# Nanobody design against a cupin domain

The target is an (S)-ureidoglycine aminohydrolase cupin domain-containing protein from Alphaproteobacteria.

Target sequence: MNKGLITNFSKNAPVRQVVDDTKNNISGDPLFGRWLHFEDRSGVIRSGVWEANKSVFLDVMDGIVEFCQIIEGEVTIKSLDDGTVQTMKVGDAFVMENGSRMEWTVDNYVKKTFVIVRIAENRD

Starting nanobody (both chains are numbered sequentially): QVQLVESGGGLVQAGGSLRLSCAASGFTGRIGQYWWYRQAPGKEREWVAAILVRDGSSWYADSVKGRFTISRDNAKNTVYLQMNSLKPEDTAVYYCNVKASDDGFDYTSYWGQGTQVTVSA

Here is the predicted structure of the unmutated complex.
């Protein structure tokens, strides 16, 4: 018998992972926190919570699409494609499409929920 | 084991050109991106150019746009940086950086040892 599960991020939190983002860091603290609450059985979707302290870093959506919603703090995102700059605050939700290339600036702190989906071309 | 072999650095006079190469081997995951970074003495490392393996799209730091061209040869797992109209301010150690993924979500960064570029006035 197969079961569908509901994963509540407020219960049974996974171990906080330290994500060392030195490779993309421009300045500040390259050590992020991540709670990976959900991975689907097919390896197509990941979801959880992520946080960063004061930092400036690069981010590229390579074969993935990512939904985010800010739950604490704020972040400023500059598109490296067209130079557009947006500040995302608590409650703001946004999607970064495949191919997006960005610079993130965290002035103090940010925490967000996320869902990452691999595009069909990135599933071979 | 992963290897990144950089070449093409050297001494050149202002206005000159150099072409850097970086050959990547030993990867078990998918190479997604090639990047070039540089670091001048006493300064922070900075990105210079990048290219996506998937579609060949590229982007550049403002300081080099129009003068540098990144390209790749997917059959050889090699990235190039053509540097034209070089200025003394371009003097730095240039690093190849390869981002590769085993799971299609997270990318791990691999760095070359660097190659010195010196541009004399």
């Amino acid at each position: 018998m197969n079961k569908g599960l509901i994963t509540n991020f407020s219960k049974n939190a996974p171990v906080r992972q330290v994500v060392d983002d030195t490779k993309n860091n421009i300045s500040g603290d390259p050590l992020f926190g991540r709670w990976l609450h959900f991975e689907d059985r097919s390896g197509v979707i990941r979801s959880g919570v992520w946080e960063a302290n004061k930092s400036v870093f690069l981010d590229v959506m390579d074969g993935i699409v990512e939904f985010c919603q800010i739950i604490e703090g704020e972040v400023t995102i500059k598109s490296l494609d067209d130079g557009t700059v947006q500040t995302m605050k608590v409650g703001d939700a946004f999607v970064m499409e495949n191919g997006s290339r960005m610079e993130w600036t965290v002035d103090n702190y940010v925490k967000k929920t996320f869902v990452i989906v691999r595009i069909a071309e990135n599933r071979d | 084991q992963v290897q990144l072999v950089e070449s093409g650095g050297g001494l050149v006079q202002a206005g000159g050109s150099l072409r850097l190469s970086c050959a990547a081997s030993g990867f078990t995951g998918r190479i997604g991106q090639y990047w070039w970074y540089r670091q001048a003495p006493g300064k922070e490392r900075e990105w210079v150019a990048a290219i996506l393996v998937r579609d060949g799209s590229s982007w550049y730091a403002d300081s080099v746009k129009g003068r540098f061209t990144i390209s790749r040869d997917n059959a050889k797992n090699t990235v190039y940086l053509q540097m034209n109209s070089l200025k003394p301010e371009d003097t730095a150690v240039y690093y190849c950086n390869v981002k590769a993924s085993d799971d299609g979500f997270d990318y791990t960064s691999y760095w070359g040892q660097g190659t010195q570029v010196t541009v004399s006035a």

All structures and binding outcomes here are computer predictions, not laboratory measurements.

## CDR2 and the surrounding loops

Problem: In round 1, what does W59→D in the binder's CDR2 do?

Solution: The variant is less likely to bind, by the model, so the starting design remains the incumbent. W59 lies against target V60, L80 and R101. Aspartate forms a salt bridge with R101 but sits near the target's negative D81. Repulsion and lost nonpolar cover probably outweigh the new bridge.

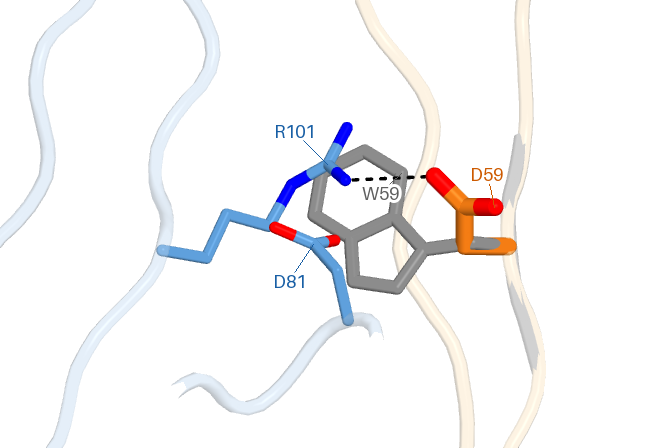
W59→D near target D81 and R101, with the old binder laid onto the new pose, the old side chain gray, the new orange and target residues blue. Dashes in these pictures mark polar contacts in a single prediction; the description keeps to bonds found in a majority of the models.

Problem: How does L52→F/S57→N/F105→D, spanning CDR2 and CDR3, fare in round 2?

Solution: The model finds binding far less likely and offers no reliable pose. In the incumbent, L52 touches target D62, S57 grazes target R101, and F105 rests on target G43, V44, I45, R46, I116 and R118. Putting a charge on that largely nonpolar patch could be costly, but no swap is isolated.

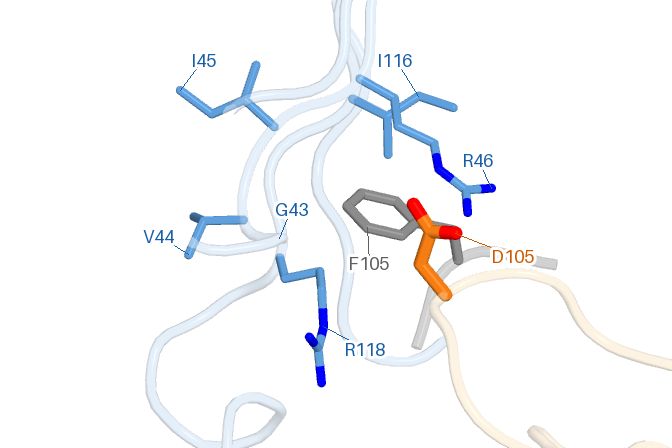
F105→D laid onto the earlier pose, with target G43, V44, I45, R46, I116 and R118.

Problem: Round 3 tries R30→S in CDR1. What follows?

Solution: Binding becomes less likely, by the model. R30 only brushes target N122, and serine makes no lasting contact. Binder R54 gains a salt bridge with target E121, but binder G104 loses its backbone hydrogen bond to N122. The arginine may help position the neighboring loops.

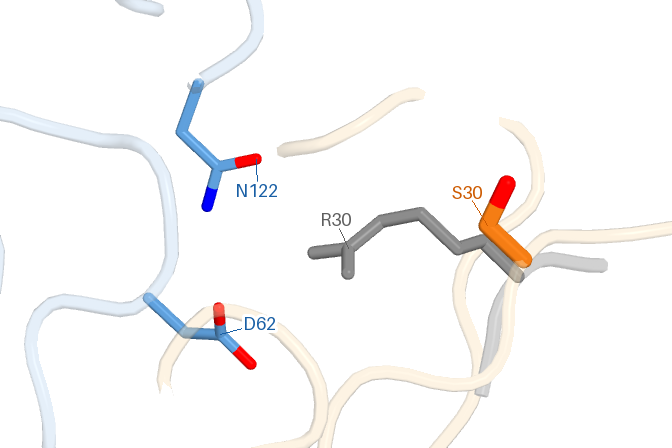
R30→S with target D62 and N122.

## CDR3 and its partners

Problem: What happens with F105→W alone in round 4?

Solution: The model rates it far less likely to bind. Tryptophan keeps most of the phenylalanine's patch but misses target G43. Elsewhere, binder Q33 loses target V60 and its hydrogen bond to D62, and binder W59 leaves target L80. The larger ring may shift the whole nanobody.

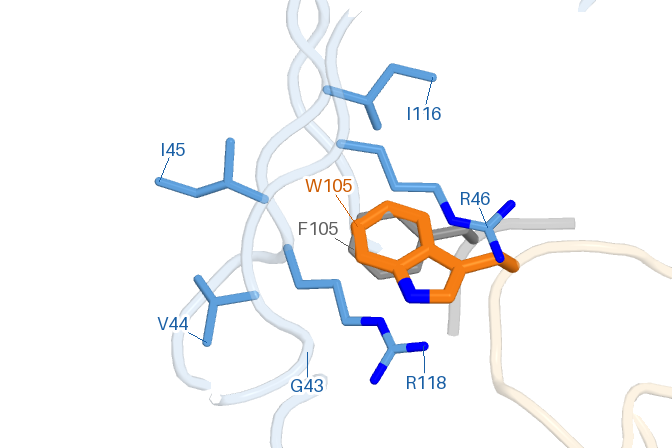
F105→W with target G43, V44, I45, R46, I116 and R118.

Problem: What does round 5 show for G104→L, next door in CDR3?

Solution: This variant is less likely to bind, by the model. Glycine's backbone hydrogen bond to target N122 gives way to glancing contact with target I64 and R118. Binder Y107 also loses its bond to the backbone of target D62. Glycine may permit a loop shape that a side chain disturbs.

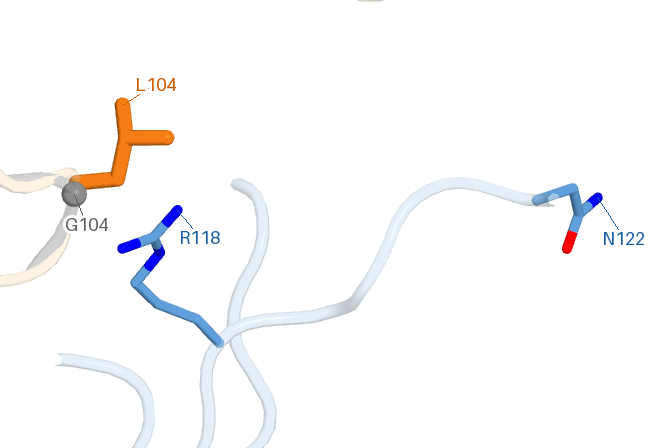
G104→L with target R118 and N122.

Problem: Round 6 combines R54→N in CDR2 with K99→S/D103→W in CDR3. What is the result?

Solution: The predicted likelihood of binding falls sharply. The salt bridges from binder R54 to target D62 and binder D103 to target R46 disappear. Instead, N54 hydrogen-bonds to the backbone of target N122 and D124, and W103 leans on target R118. S99 bonds to target K23, which the lysine only skimmed. These contacts apparently fail to compensate, though no single swap can be blamed.

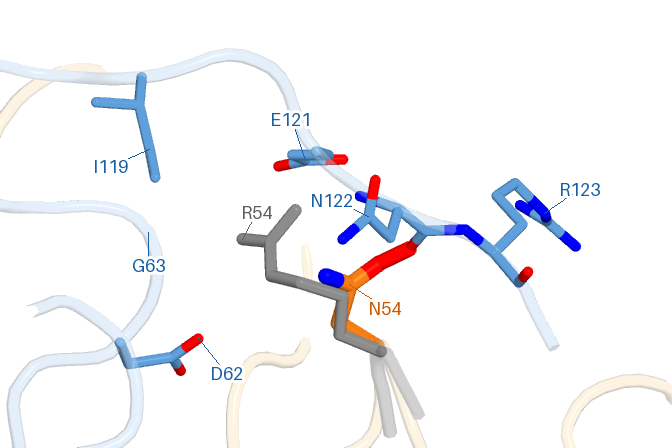
R54→N with target D62, G63, I119, E121, N122 and R123.

Problem: How does S57→Y/G104→Y/S109→E, in CDR2 and CDR3, perform in round 7?

Solution: By the model, it is far less likely to bind. Y57 presses on target R101 more than serine did, and E109 touches target K23 as before. Y104 trades the bond to target N122 for contact with G63 and R118, while binder Q33 and W35 lose target V60. Losing glycine may contribute, as in round 5.

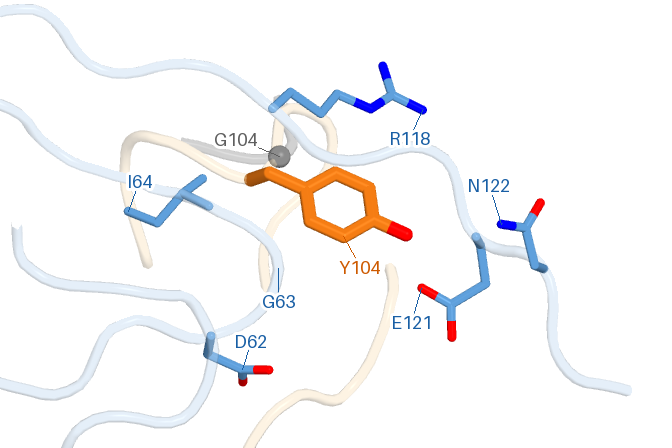
G104→Y with target D62, G63, I64, R118, E121 and N122.

Problem: What comes of W59→Y/D103→W/S109→W in round 8?

Solution: Binding is much less likely in the model, which cannot place the variant with confidence. The swaps alter CDR2's cover over target V60, L80 and R101, remove CDR3's salt bridge from D103 to target R46, and add bulk beside target K23. Any of these could be responsible.

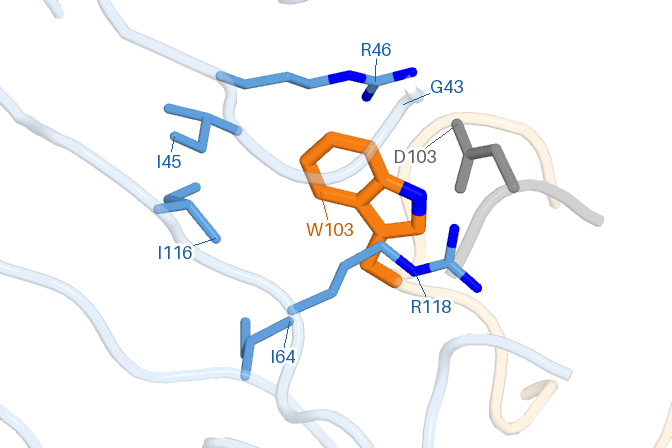
D103→W laid onto the earlier pose, with target R46, I116 and R118 among the residues drawn.

## The CDRs around target D62 and R46

Problem: Round 9 changes each CDR with Q33→H/L52→T/F105→Q. How does it fare?

Solution: It is far less likely to bind, by the model, and has no dependable pose. Binder Q33 and L52 both meet target D62, the glutamine through a hydrogen bond, and F105 covers target I45 and I116. A polar glutamine seems a poor substitute for that ring, but its effect cannot be separated from the others.

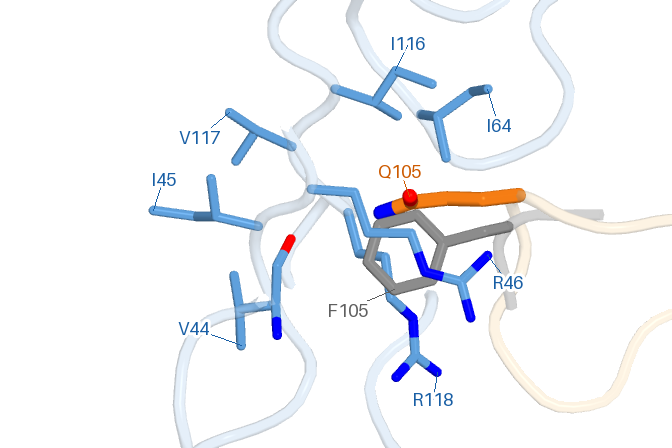
F105→Q laid onto the earlier pose, with target I45, R46, I116 and R118 among the residues drawn.

Problem: What does R54→N do by itself in round 10?

Solution: The model finds it about as likely to bind, and the incumbent stays. The CDR2 salt bridge to target D62 vanishes and asparagine finds no steady partner, so that bridge seems dispensable. Round 6's decline therefore probably comes from its other swaps or their combination.

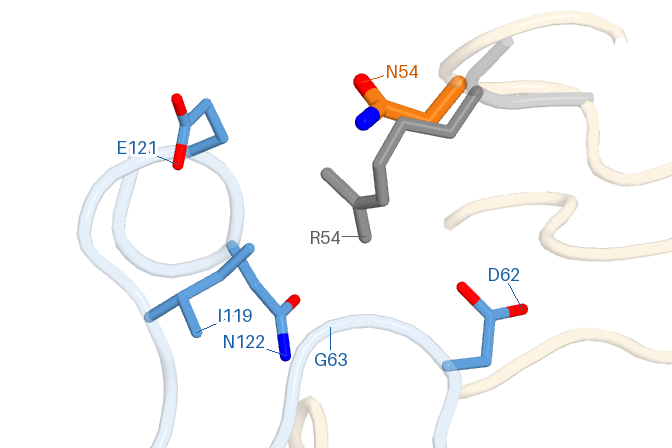
R54→N with target D62, G63, I119, E121 and N122.

Problem: In round 11, what is the effect of R30→D/S58→M/D106→G, one swap per CDR?

Solution: Modelled binding is far less likely, with no trustworthy pose. R30 and S58 only graze target N122 and R101 respectively, whereas D106 forms salt bridges with target R34 and R46. Removing that acid is a plausible cause, although round 3 shows that position 30 matters too.

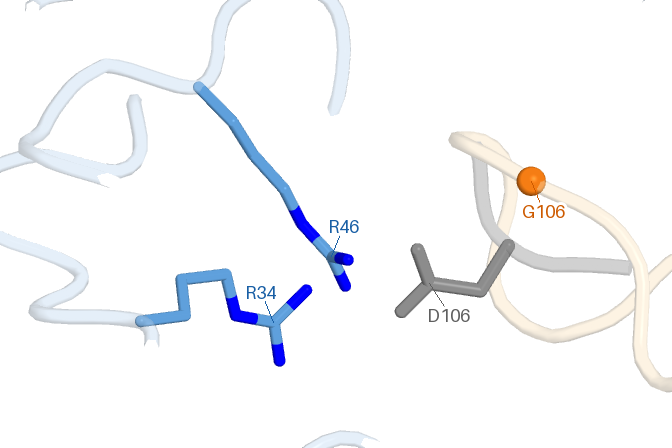
D106→G with target R34 and R46.

Problem: Round 12 tests W59→Y alone in CDR2. What happens?

Solution: The variant is far less likely to bind, by the model. Tyrosine keeps target L80 and R101 but loses V60. Binder L52 shifts from target D62 to V60, and binder G104 loses its bond to target N122. With round 1, this suggests that tryptophan's broad ring matters, though the contacts do not explain the size of the drop.

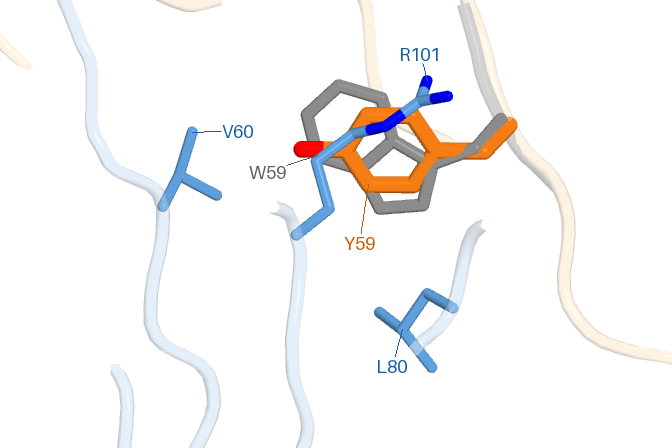
W59→Y with target V60, L80 and R101.

Problem: What does L52→W/K99→R/S109→A, in CDR2 and CDR3, bring in round 13?

Solution: This design is more likely to bind, by the model, and becomes the incumbent, carrying all three swaps forward. Leucine touches target D62, while tryptophan spreads across V60, M61, D62 and G99. Where lysine barely reaches the target's helix, R99 lies against K23 and hydrogen-bonds to N24. A109 keeps serine's contact with K23, although binder W111 loses its own. Broader packing and the new bond may both help, but the credit belongs to the set.

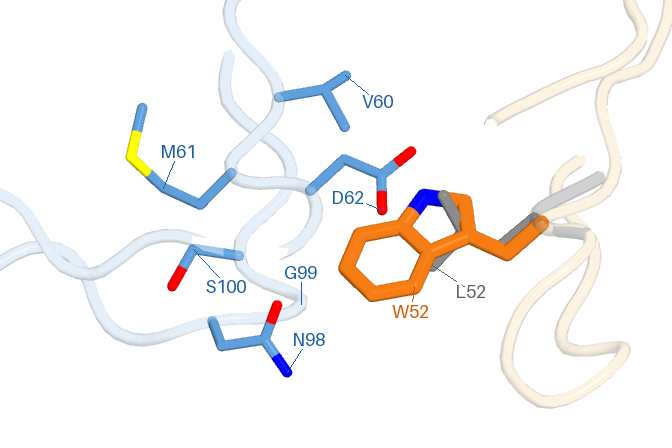
L52→W with target V60, M61, D62, N98, G99 and S100.

Problem: How does the new incumbent respond to Q33→R in CDR1 in round 14?

Solution: The model judges binding far less likely and yields no convincing pose. Q33 hydrogen-bonds to target D62, and arginine might seem a natural partner for that acid. Its longer side chain may not fit, but without a pose this remains conjecture.

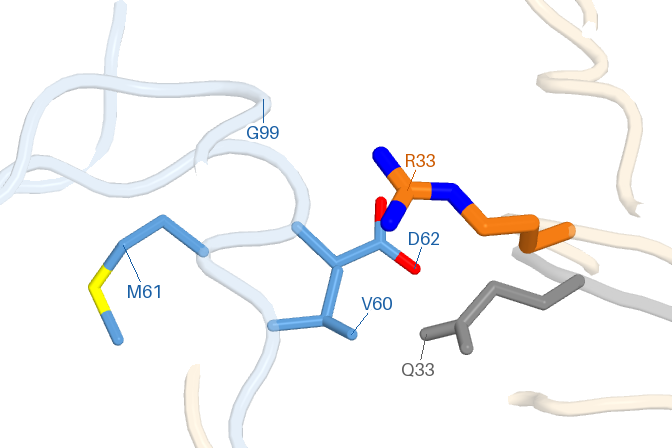
Q33→R with target V60, M61, D62 and G99.

Problem: What does round 15 find for G32→Y/R54→Q/D103→Q, across all three CDRs?

Solution: The chance of binding drops steeply in the model, and the pose is unresolved. G32 skims target D62, R54 now bonds to the backbone of target E121, and D103 pairs with target R46. Since round 10 tolerates losing R54, crowding at position 32 or the missing acid at 103 seems the likelier cause.

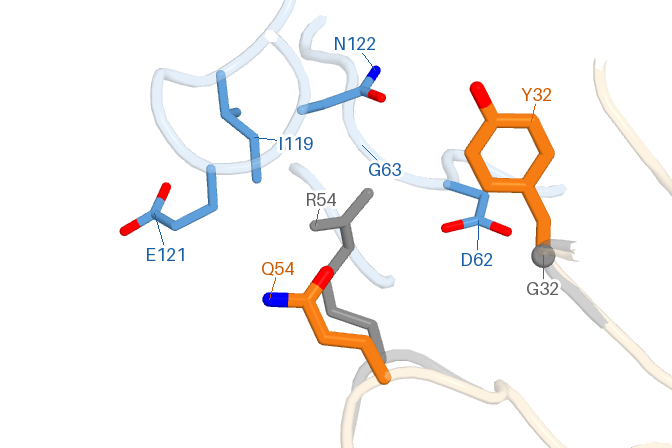
R54→Q/G32→Y laid onto the earlier pose, with target D62, G63, I119, E121 and N122.

## Positions 104 and 52

Problem: In round 16, what does G104→N do in CDR3?

Solution: It leaves the nanobody far less likely to bind, by the model, with no credible pose. The glycine bonds to target N122 through its backbone, so a polar side chain is no direct replacement. As with leucine and tyrosine, the loop may lack the room or flexibility to accept it.

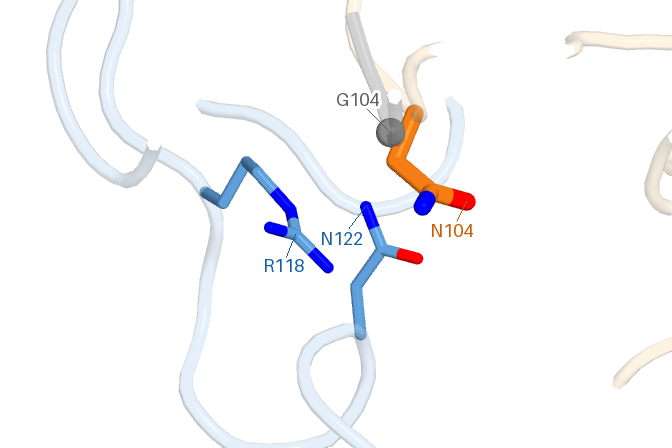
G104→N with target R118 and N122.

Problem: Round 17 makes W52→F in CDR2. What is the outcome?

Solution: The model finds this variant more likely to bind, and it becomes the incumbent. Phenylalanine keeps target V60, D62 and G99, gives up M61 and reaches R101, while binder R54 loses its bond to target E121. The smaller ring may sit better between these strands and the D62 loop. F52 also appears in round 2, which suggests that its companions there are the trouble, although the background differs.

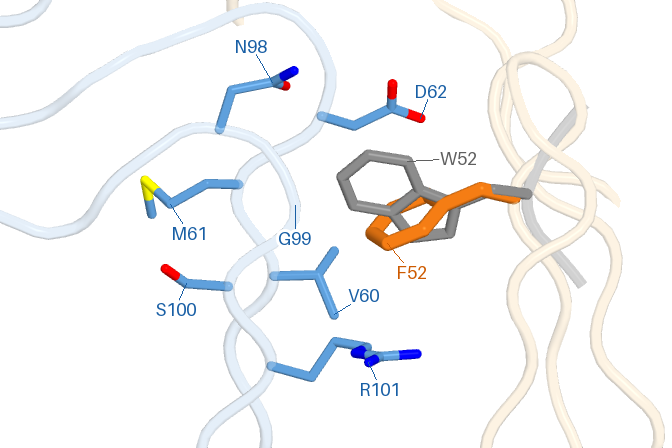
W52→F with target V60, M61, D62, N98, G99, S100 and R101.

Problem: How does G104→L in CDR3 fare on this incumbent in round 18?

Solution: By the model, it is less likely to bind, so glycine stays. Leucine rests on target R118 and binder W59 regains target L80, but the backbone bond to target N122 is lost. As in round 5, side-chain contact seems a poor trade for glycine's backbone geometry.

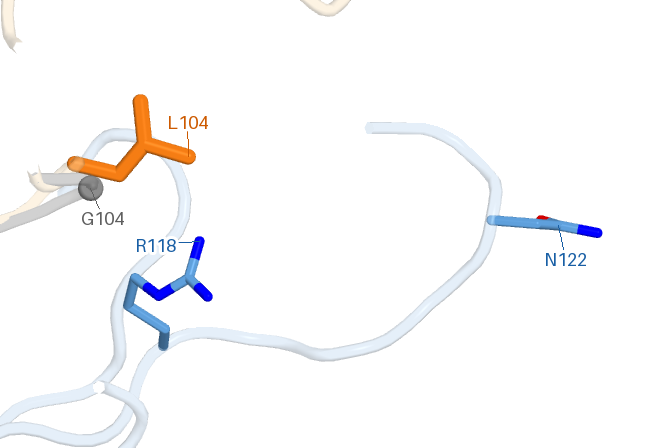
G104→L with target R118 and N122.

## The whole interface

The best design is round 17's, carrying L52→F/K99→R/S109→A relative to the start. By the model, it is far more likely to bind than the starting nanobody, and its interface is predicted with confidence.

Final sequence: QVQLVESGGGLVQAGGSLRLSCAASGFTGRIGQYWWYRQAPGKEREWVAAIFVRDGSSWYADSVKGRFTISRDNAKNTVYLQMNSLKPEDTAVYYCNVRASDDGFDYTAYWGQGTQVTVSA

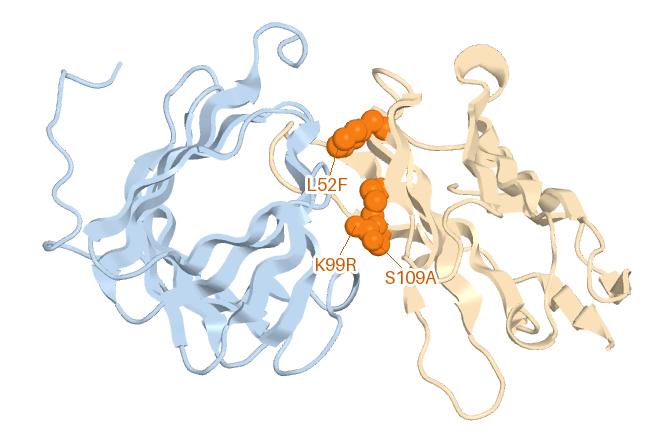
The final complex, with the target pale blue, the binder pale orange and side chains that differ from the start as orange spheres.

In CDR3, the predictions favor phenylalanine at 105 on the target's I45 and I116 patch, and glycine at 104 for the backbone bond to target N122. Aspartates at 103 and 106 meet target R46, with D106 also reaching R34, though neither is tested alone. R99 and A109 suit the target's K23 and N24 helix, on the evidence of a combined swap.

Around target V60 and R101, the predictions favor tryptophan at binder position 59 and phenylalanine at 52. Target D62 takes a hydrogen bond from binder Q33 and, in the final design, a salt bridge from binder R30. Position 54 appears more forgiving.

The predictions argue against replacing the binder's G104 or W59, enlarging F105, shortening R30 to serine or putting arginine at 33. A new contact is worth little in these models if it costs the ones already holding the pose.